Engineer: The target is methylated-DNA/protein-cysteine methyltransferase from the Terrabacteria group, possibly a single domain of it.

Target sequence: MGFNSKVYEIVSHIPEGKVVSYGQVASMAGNCRASRAVGYAMHRNPYHGALPCHRVVFQNGSLTDGFAFGGKDVQRQLLEAEGITFTKEGCVDMEKYRWDGKCSIKHSSVEKV

Starting binder: SRERANLAYAREQMASFLARYLRRRGSEDAEELRREAKRRMRIVYRVYSRMLKDPELKREAERIYERLMREADQ

A model of the two together, with the target as the first chain:
């Protein structure tokens, strides 16, 4: 699986109301130095709206002018629609909203792991 | 086009909110979930309708929004 495909898979699992940083996605995709490449991969997103790219932010919770589907103001409004609140500095409170990267699959008495 | 990709993004986000409600419409809190899904879809629609410049894409966004809202009311 290529780097971009790993990025898309990771981003597809970010829960509504949570965010991750570019660095976190890069680390989870196997290259912690590749934060910029994560941005490029999401900008080239072949799934268009099927990936919640608006849930990827900078580590300090700031947003990017480069959000591919409408820019920073649109990204903020999409996050607010999911119940995320912003500080007076215009950043997501990462302590409150950062996803820990764990997929919560709680189903089936047949398969446990 | 860029605007068509933006419309596709808006459609998928609105559909996602609707789908979450539909999966839970038999629950004890179904009415609250329906209201919340509709509120969130309305926000997404408003944001993208204001941003889209192409009149045909604006009309398409409105038709999508109205369809999804009707589905929430069923």
């Amino acid at each position: 699986m290529g780097f971009n495909s790993k990025v898309y898979e990771i981003v597809s699992h970010i829960p509504e109301g949570k965010v991750v940083s570019y660095g976190q996605v890069a680390s989870m995709a196997g290259n912690c130095r590749a934060s910029r490449a994560v941005g490029y991969a999401m900008h080239r997103n072949p799934y268009h709206g099927a990936l919640p790219c608006h849930r990827v932010v900078f580590q300090n919770g700031s947003l990017t002018d480069g959000f591919a589907f409408g820019g920073k103001d649109v990204q903020r409004q999409l996050l607010e629609a999911e119940g995320i609140t912003f500080t007076k500095e215009g950043c997501v409170d990462m302590e409150k909203y950062r996803w820990d990267g764990k997929c919560s699959i709680k189903h089936s008495s047949v398969e446990k792991v | 086009s860029r605007e068509r990709a933006n419309l596709a993004y808006a459609r998928e986000q609105m559909a996602s909110f609707l789908a979450r409600y539909l999966r839970r419409r038999g629950s004890e809190d179904a009415e609250e979930l329906r209201r919340e899904a509709k509120r969130r879809m309305r926000i997404v629609y408003r944001v993208y309708s204001r941003m889209l410049k192409d009149p045909e894409l604006k009309r398409e966004a409105e038709r999508i929004y109205e369809r999804l809202m009707r589905e929430a009311d069923q």

Analyst: All structures and binding outcomes here are computed predictions, not measurements.

Engineer: The first trial is N6V, in the binder's first helix. What happens?

Analyst: It is predicted to bind worse. N6 rests against target F69, whereas valine only grazes F69 and A68, and binder Y9 loses its packing against target H54 and L78. The branched side chain may fit this loop less well. The starting design remains the template, the best so far, on which each trial builds.

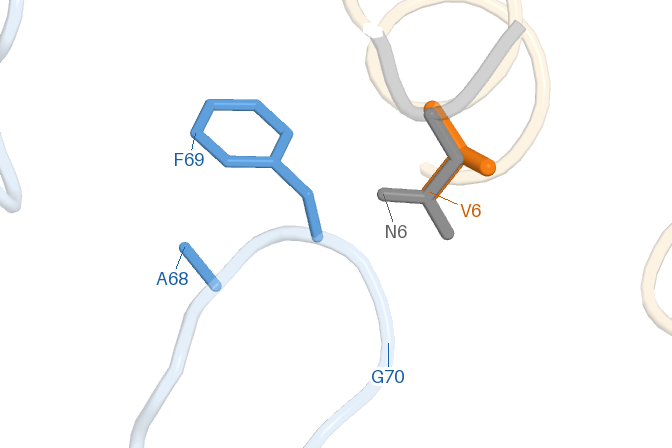
N6V beside target A68, F69 and G70, with the old side chain gray, the new one orange and target residues blue. In every panel, a dashed line is a polar contact in that particular model; the text goes by what most predictions agree on, which may be fewer bonds.

Engineer: What about R2Y, near the start of that helix?

Analyst: That is expected to hurt badly. R2 hydrogen-bonds to the backbone of target A68, and with tyrosine the binder cannot be placed reliably. That leaves it unclear whether the lost bond or the added ring is responsible.

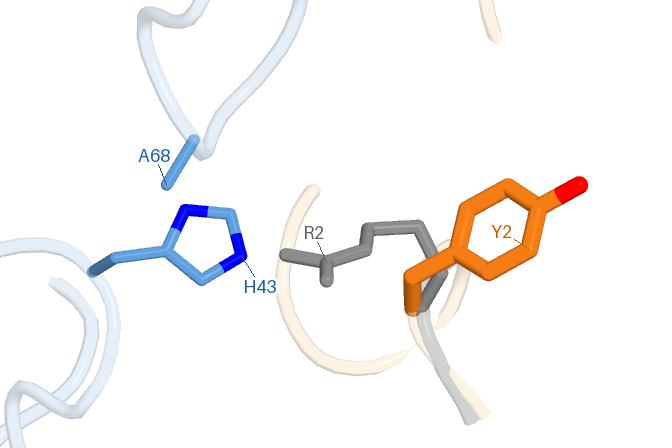
R2Y, overlaid on the earlier design's pose, with target H43 and A68.

Engineer: And R40H, I43V and Y48H together, in the second helix?

Analyst: They are predicted to destabilize the complex greatly. In the template, R40 forms a salt bridge with target E16, I43 leans on target A81, and Y48 hydrogen-bonds to the backbone of target F69. Shorter side chains may fail to reach these partners, but there is no dependable structure, and no single substitution can be blamed.

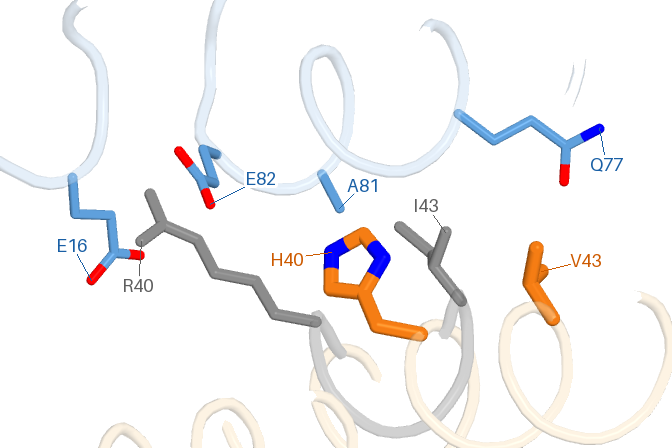
R40H and I43V with target E16, Q77, A81 and E82.

Engineer: How does Y48L fare alone?

Analyst: It is predicted to be harmful. Leucine touches target F69 but has no hydroxyl to bond with its backbone, and it gives up tyrosine's contact with target V74. The binder shifts, and its Y9 and Q13 lose hydrogen bonds to the target backbone. This suggests that Y48 helps position both helices.

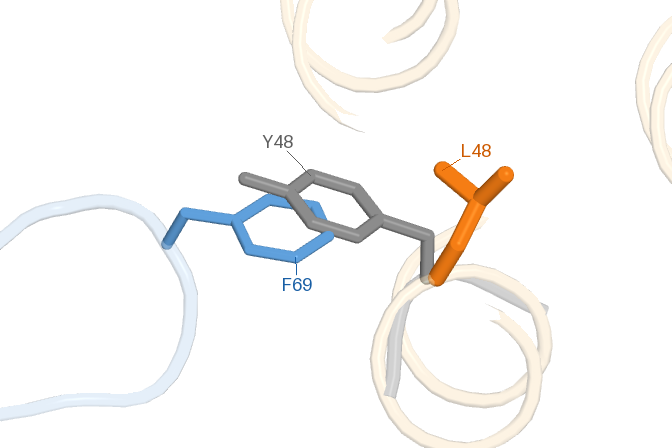
Y48L beside target F69, with the old binder overlaid on the new pose.

Engineer: What comes of E12Y and F17M in the first helix, with E36D in the second?

Analyst: The set is predicted to be harmless, with no gain, so the template stays. Y12 keeps glutamate's contact with target G49 and adds packing and a backbone hydrogen bond at target A50. M17 loses phenylalanine's contacts with target E16 and E82, while binder position 36 has no lasting partner either way. A gain and a loss may be cancelling.

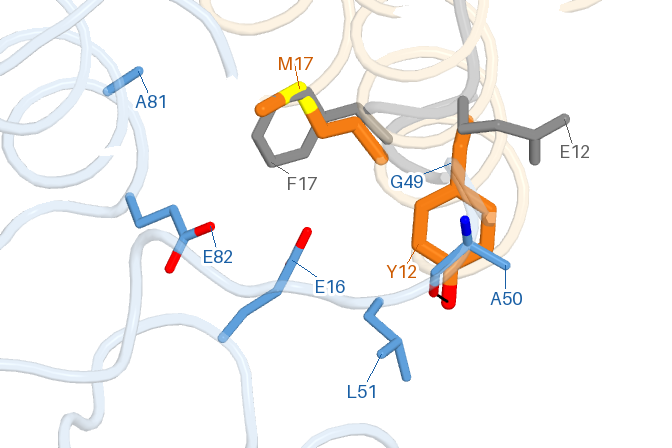
E12Y and F17M with target E16, G49, A50, L51, A81 and E82.

Engineer: Suppose N6Y and A8N in the first helix join V47H in the second.

Analyst: That design is predicted to bind far worse, and its placement is uncertain. In the template, N6 meets target F69, A8 skims target G49, and V47 sits against target V74 and Q77. Rings at binder positions 6 and 47 might crowd the interface, though their effects cannot be separated.

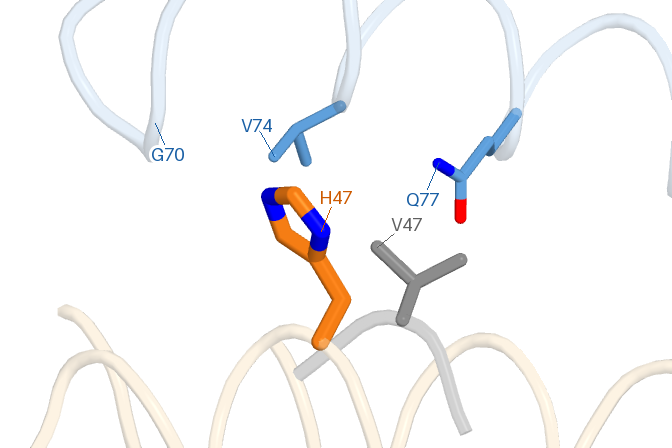
V47H with target G70, V74 and Q77.

Engineer: What does R46L do in the second helix?

Analyst: It is expected neither to help nor to hurt, and is not kept. R46 only brushes target Q77, and leucine finds no regular partner, so this charge seems to contribute little.

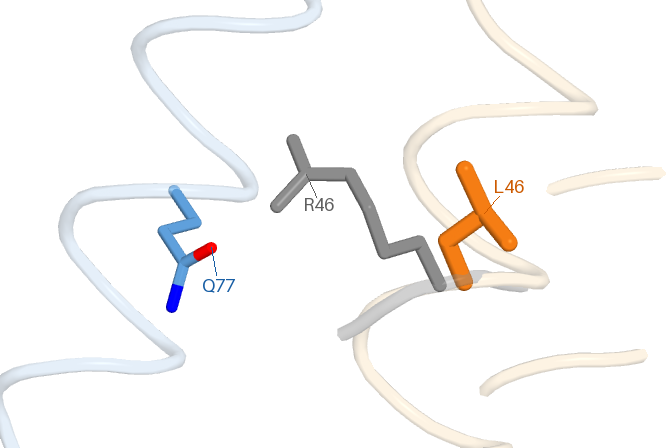
R46L near target Q77.

Engineer: And E12D, R46P and Y48R in one trial?

Analyst: Together they are predicted to be very harmful, and no trustworthy arrangement emerges. Aspartate shortens the side chain facing target G49, proline tends to disrupt helices, and arginine replaces the ring beside target V74 with a flexible, charged group. Any of these could contribute.

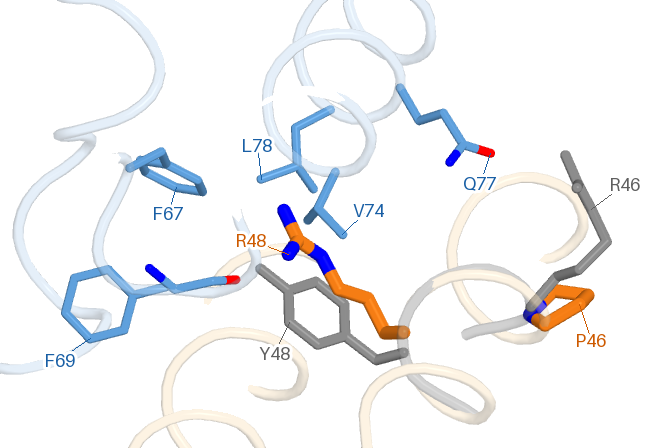
Y48R and R46P, overlaid on the earlier design's pose, with target F67, F69, V74, Q77 and L78.

Engineer: What about V47I, in the second helix?

Analyst: It is predicted to stabilize the complex, and this design becomes the template. Isoleucine meets the same target residues as valine, V74 and Q77, and its extra carbon may fill the space against that helix more snugly. Elsewhere, binder E12 gains contact with target A50, although binder Q13 loses its hydrogen bond to the backbone of target G49.

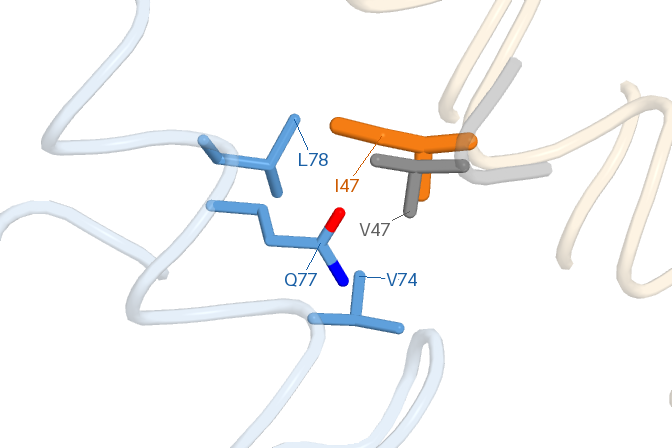
V47I with target V74, Q77 and L78.

Engineer: How does Y9L in the first helix do alongside R40E and V44M in the second?

Analyst: The combination is expected to hurt severely, leaving no credible model of the complex. Leucine cannot reproduce the side-chain hydrogen bonds from Y9 to target C53 and H54. R40E puts a negative charge where it would probably repel target E16, and V44M lengthens a side chain just within reach of target L78. Their separate costs are unknown.

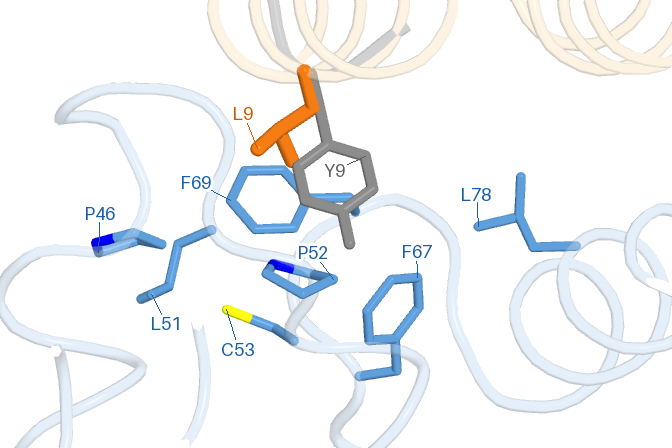
Y9L, overlaid on the earlier design's pose, with target P46, L51, P52, C53, F67, F69 and L78.

Engineer: What follows from A8R and E12F in the first helix, with R40K in the second?

Analyst: This design is predicted to bind far better, and all three substitutions enter the template. Where A8 has no stable contact, R8 reaches target H48 and hydrogen-bonds to its backbone. F12 covers target A50, L51 and P52, a nonpolar stretch that plausibly suits a ring better than glutamate. K40 preserves the salt bridge to target E16 but loses arginine's contacts with A81 and E82. No substitution can take sole credit. Binder R2 also loses its bond to target A68, so that bond appears dispensable here.

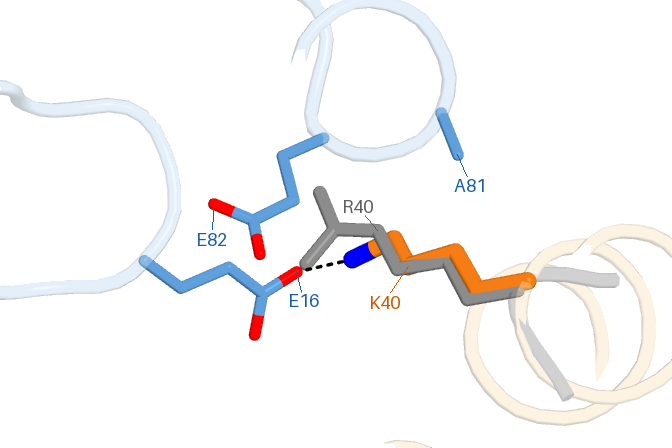
R40K with target E16, A81 and E82.

Engineer: And Q13V, in the first helix?

Analyst: It is expected to help, and is carried forward. The local contacts do not explain why, since glutamine lies against target H54 and valine hardly reaches it. The benefit may come through the binder's second helix, where K40, V44 and M51 gain contacts with target A81, L78 and V74, respectively.

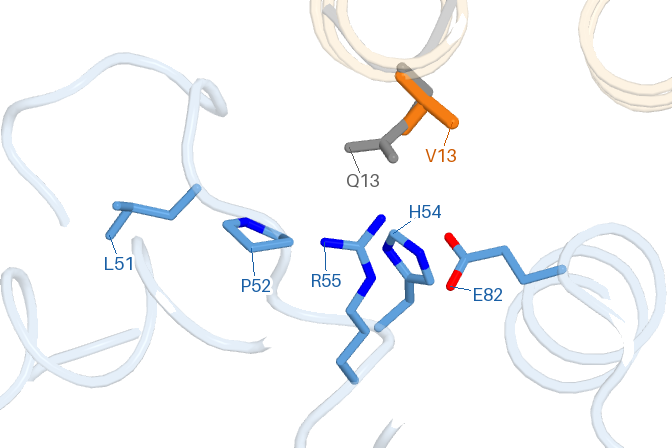
Q13V with target L51, P52, H54, R55 and E82.

Engineer: What happens with F12L?

Analyst: Leucine is predicted to destabilize the complex, so F12 stays. It contacts target G49 and A50 but misses L51 and P52, which phenylalanine covers. Being hydrophobic is apparently not enough, and the ring's reach and broad face probably matter.

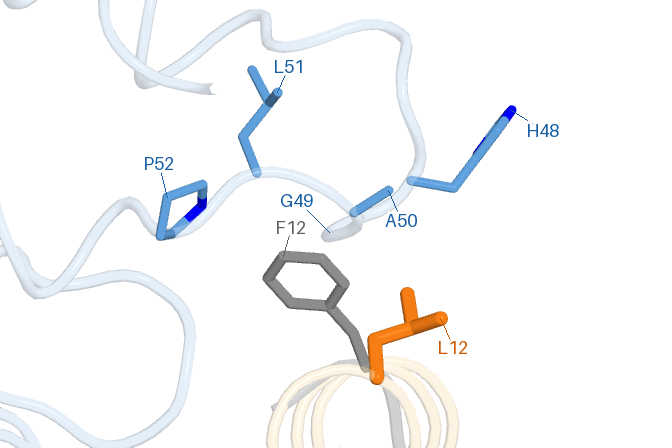
F12L with target H48, G49, A50, L51 and P52.

Engineer: How about Y9L by itself?

Analyst: It is predicted to bind much worse. Y9 nestles against target G49, F67 and F69, and hydrogen-bonds to the backbone of L51, C53 and H54 and to the H54 side chain. Leucine still touches G49 and F69, and its backbone bonds to that of G49, but the tyrosine's network and the F67 contact disappear. The site seems to need both a ring and a polar tip.

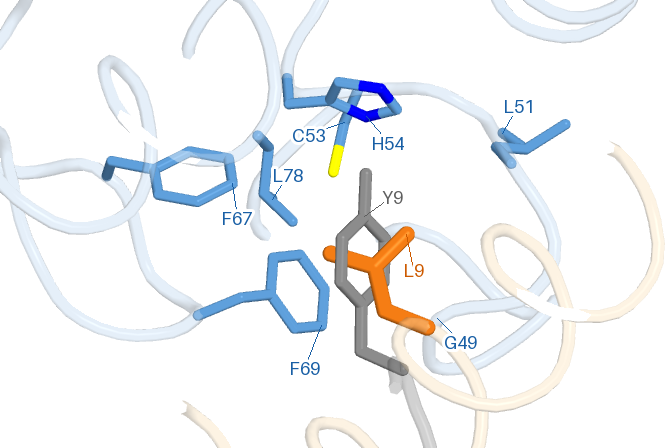
Y9L with target G49, L51, C53, H54, F67, F69 and L78.

Engineer: Take R8H, Y9Q and R20S, all in the first helix.

Analyst: These are predicted to destabilize the complex strongly. H8 hydrogen-bonds to the backbone of target H48, which R8 only skims in the current template. However, Q9 makes none of tyrosine's hydrogen bonds despite being polar, and S20 loses arginine's salt bridge with target E16. Those losses probably outweigh the gain, in unknown shares.

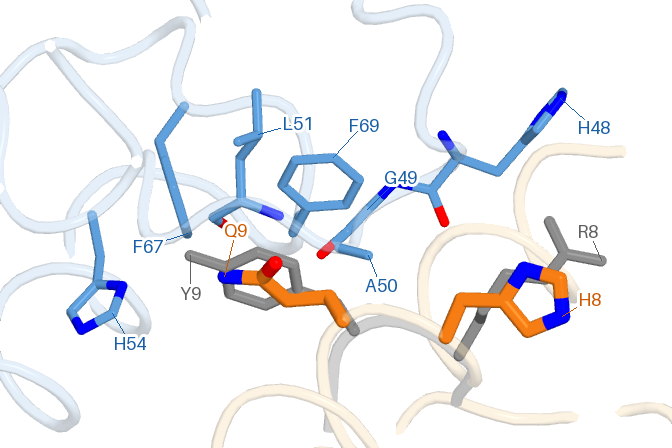
Y9Q and R8H with target H48, G49, A50, L51, H54, F67 and F69.

Engineer: What is the effect of R50D, in the second helix?

Analyst: The charge reversal is predicted to be harmless but no improvement, so the template is unchanged. Neither side chain holds a contact with the target, which probably explains the tolerance. Binder M51 slips off target V74 without evident cost.

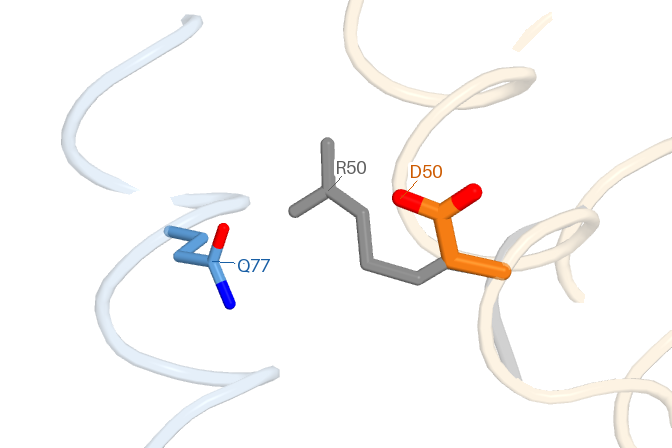
R50D with target Q77.

Engineer: And F12Y?

Analyst: It is predicted to bind about equally well, and F12 is retained. Tyrosine covers target A50, L51 and P52 and adds G49, while binder K40 and M51 lose some packing. Taken with the leucine result, this suggests that the aromatic ring matters and the hydroxyl offers no net advantage.

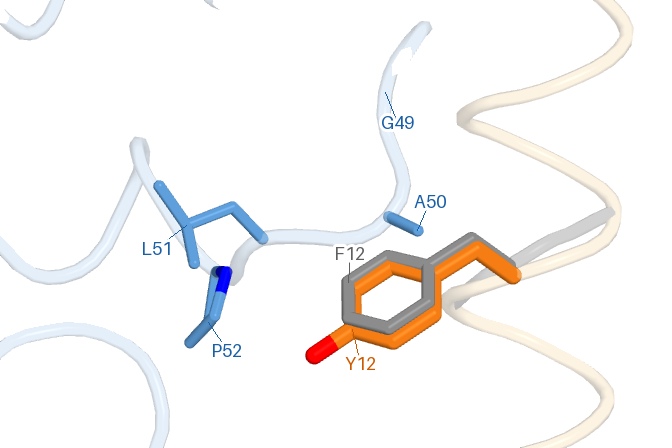
F12Y with target G49, A50, L51 and P52.

Engineer: What about R39L, in the second helix?

Analyst: It is expected to make little difference, and is not adopted. R39 makes only glancing contact with target A81, and leucine has no consistent partner. Binder K40 also loses its packing against A81, apparently at little cost.

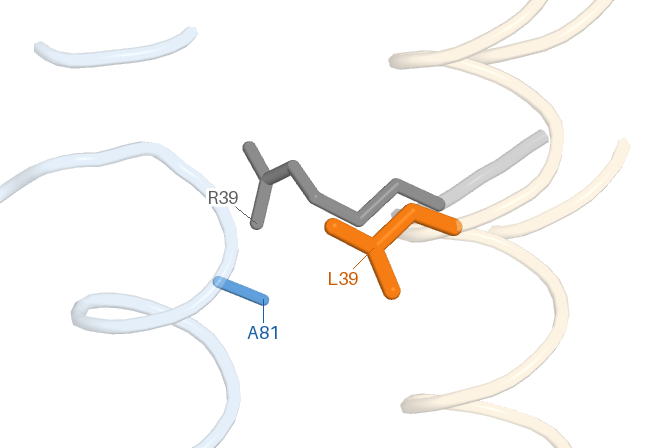
R39L near target A81.

Engineer: Which design is best overall?

Analyst: The one carrying A8R, E12F, Q13V, R40K and V47I. It is predicted to bind far better than the start, and its interface is modelled with confidence.

Final binder: SRERANLRYARFVMASFLARYLRRRGSEDAEELRREAKRKMRIVYRIYSRMLKDPELKREAERIYERLMREADQ

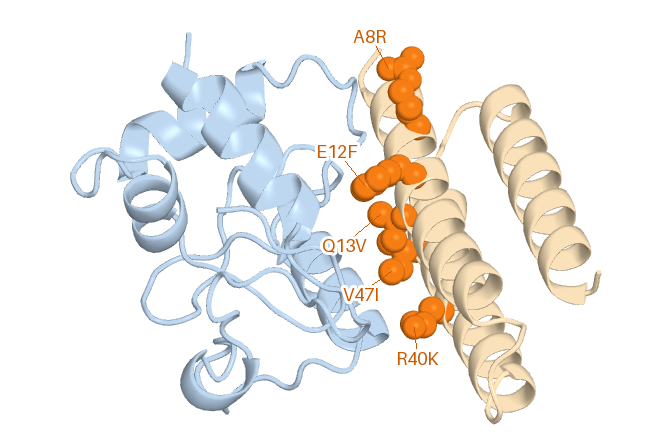
The whole final complex, with the target pale blue, the binder pale orange and side chains that differ from the start as orange spheres.

Engineer: What does this target want from a binder?

Analyst: On the binder's first helix, the predictions favor tyrosine at 9, with its ring against target F67 and F69 and its hydrogen bonds to L51, C53 and H54. They favor phenylalanine or tyrosine at 12, across target A50, L51 and P52, along with valine over glutamine at 13 and asparagine over valine at 6.

On the second helix, they favor isoleucine at 47 against target V74 and Q77, and tyrosine at 48 to reach the backbone of target F69. Binder I43 and V44 extend this nonpolar face to target A81 and L78. Around target E16, the best design keeps F17 and the positive charges of R20 and K40, though no trial isolates those positions.

Binder positions 39, 46 and 50 appear more tolerant. The predictions argue against leucine at 9, 12 or 48 and tyrosine at 2. With less certainty, because the evidence comes from combined substitutions, they also discourage a negative charge facing target E16 and proline within the second helix.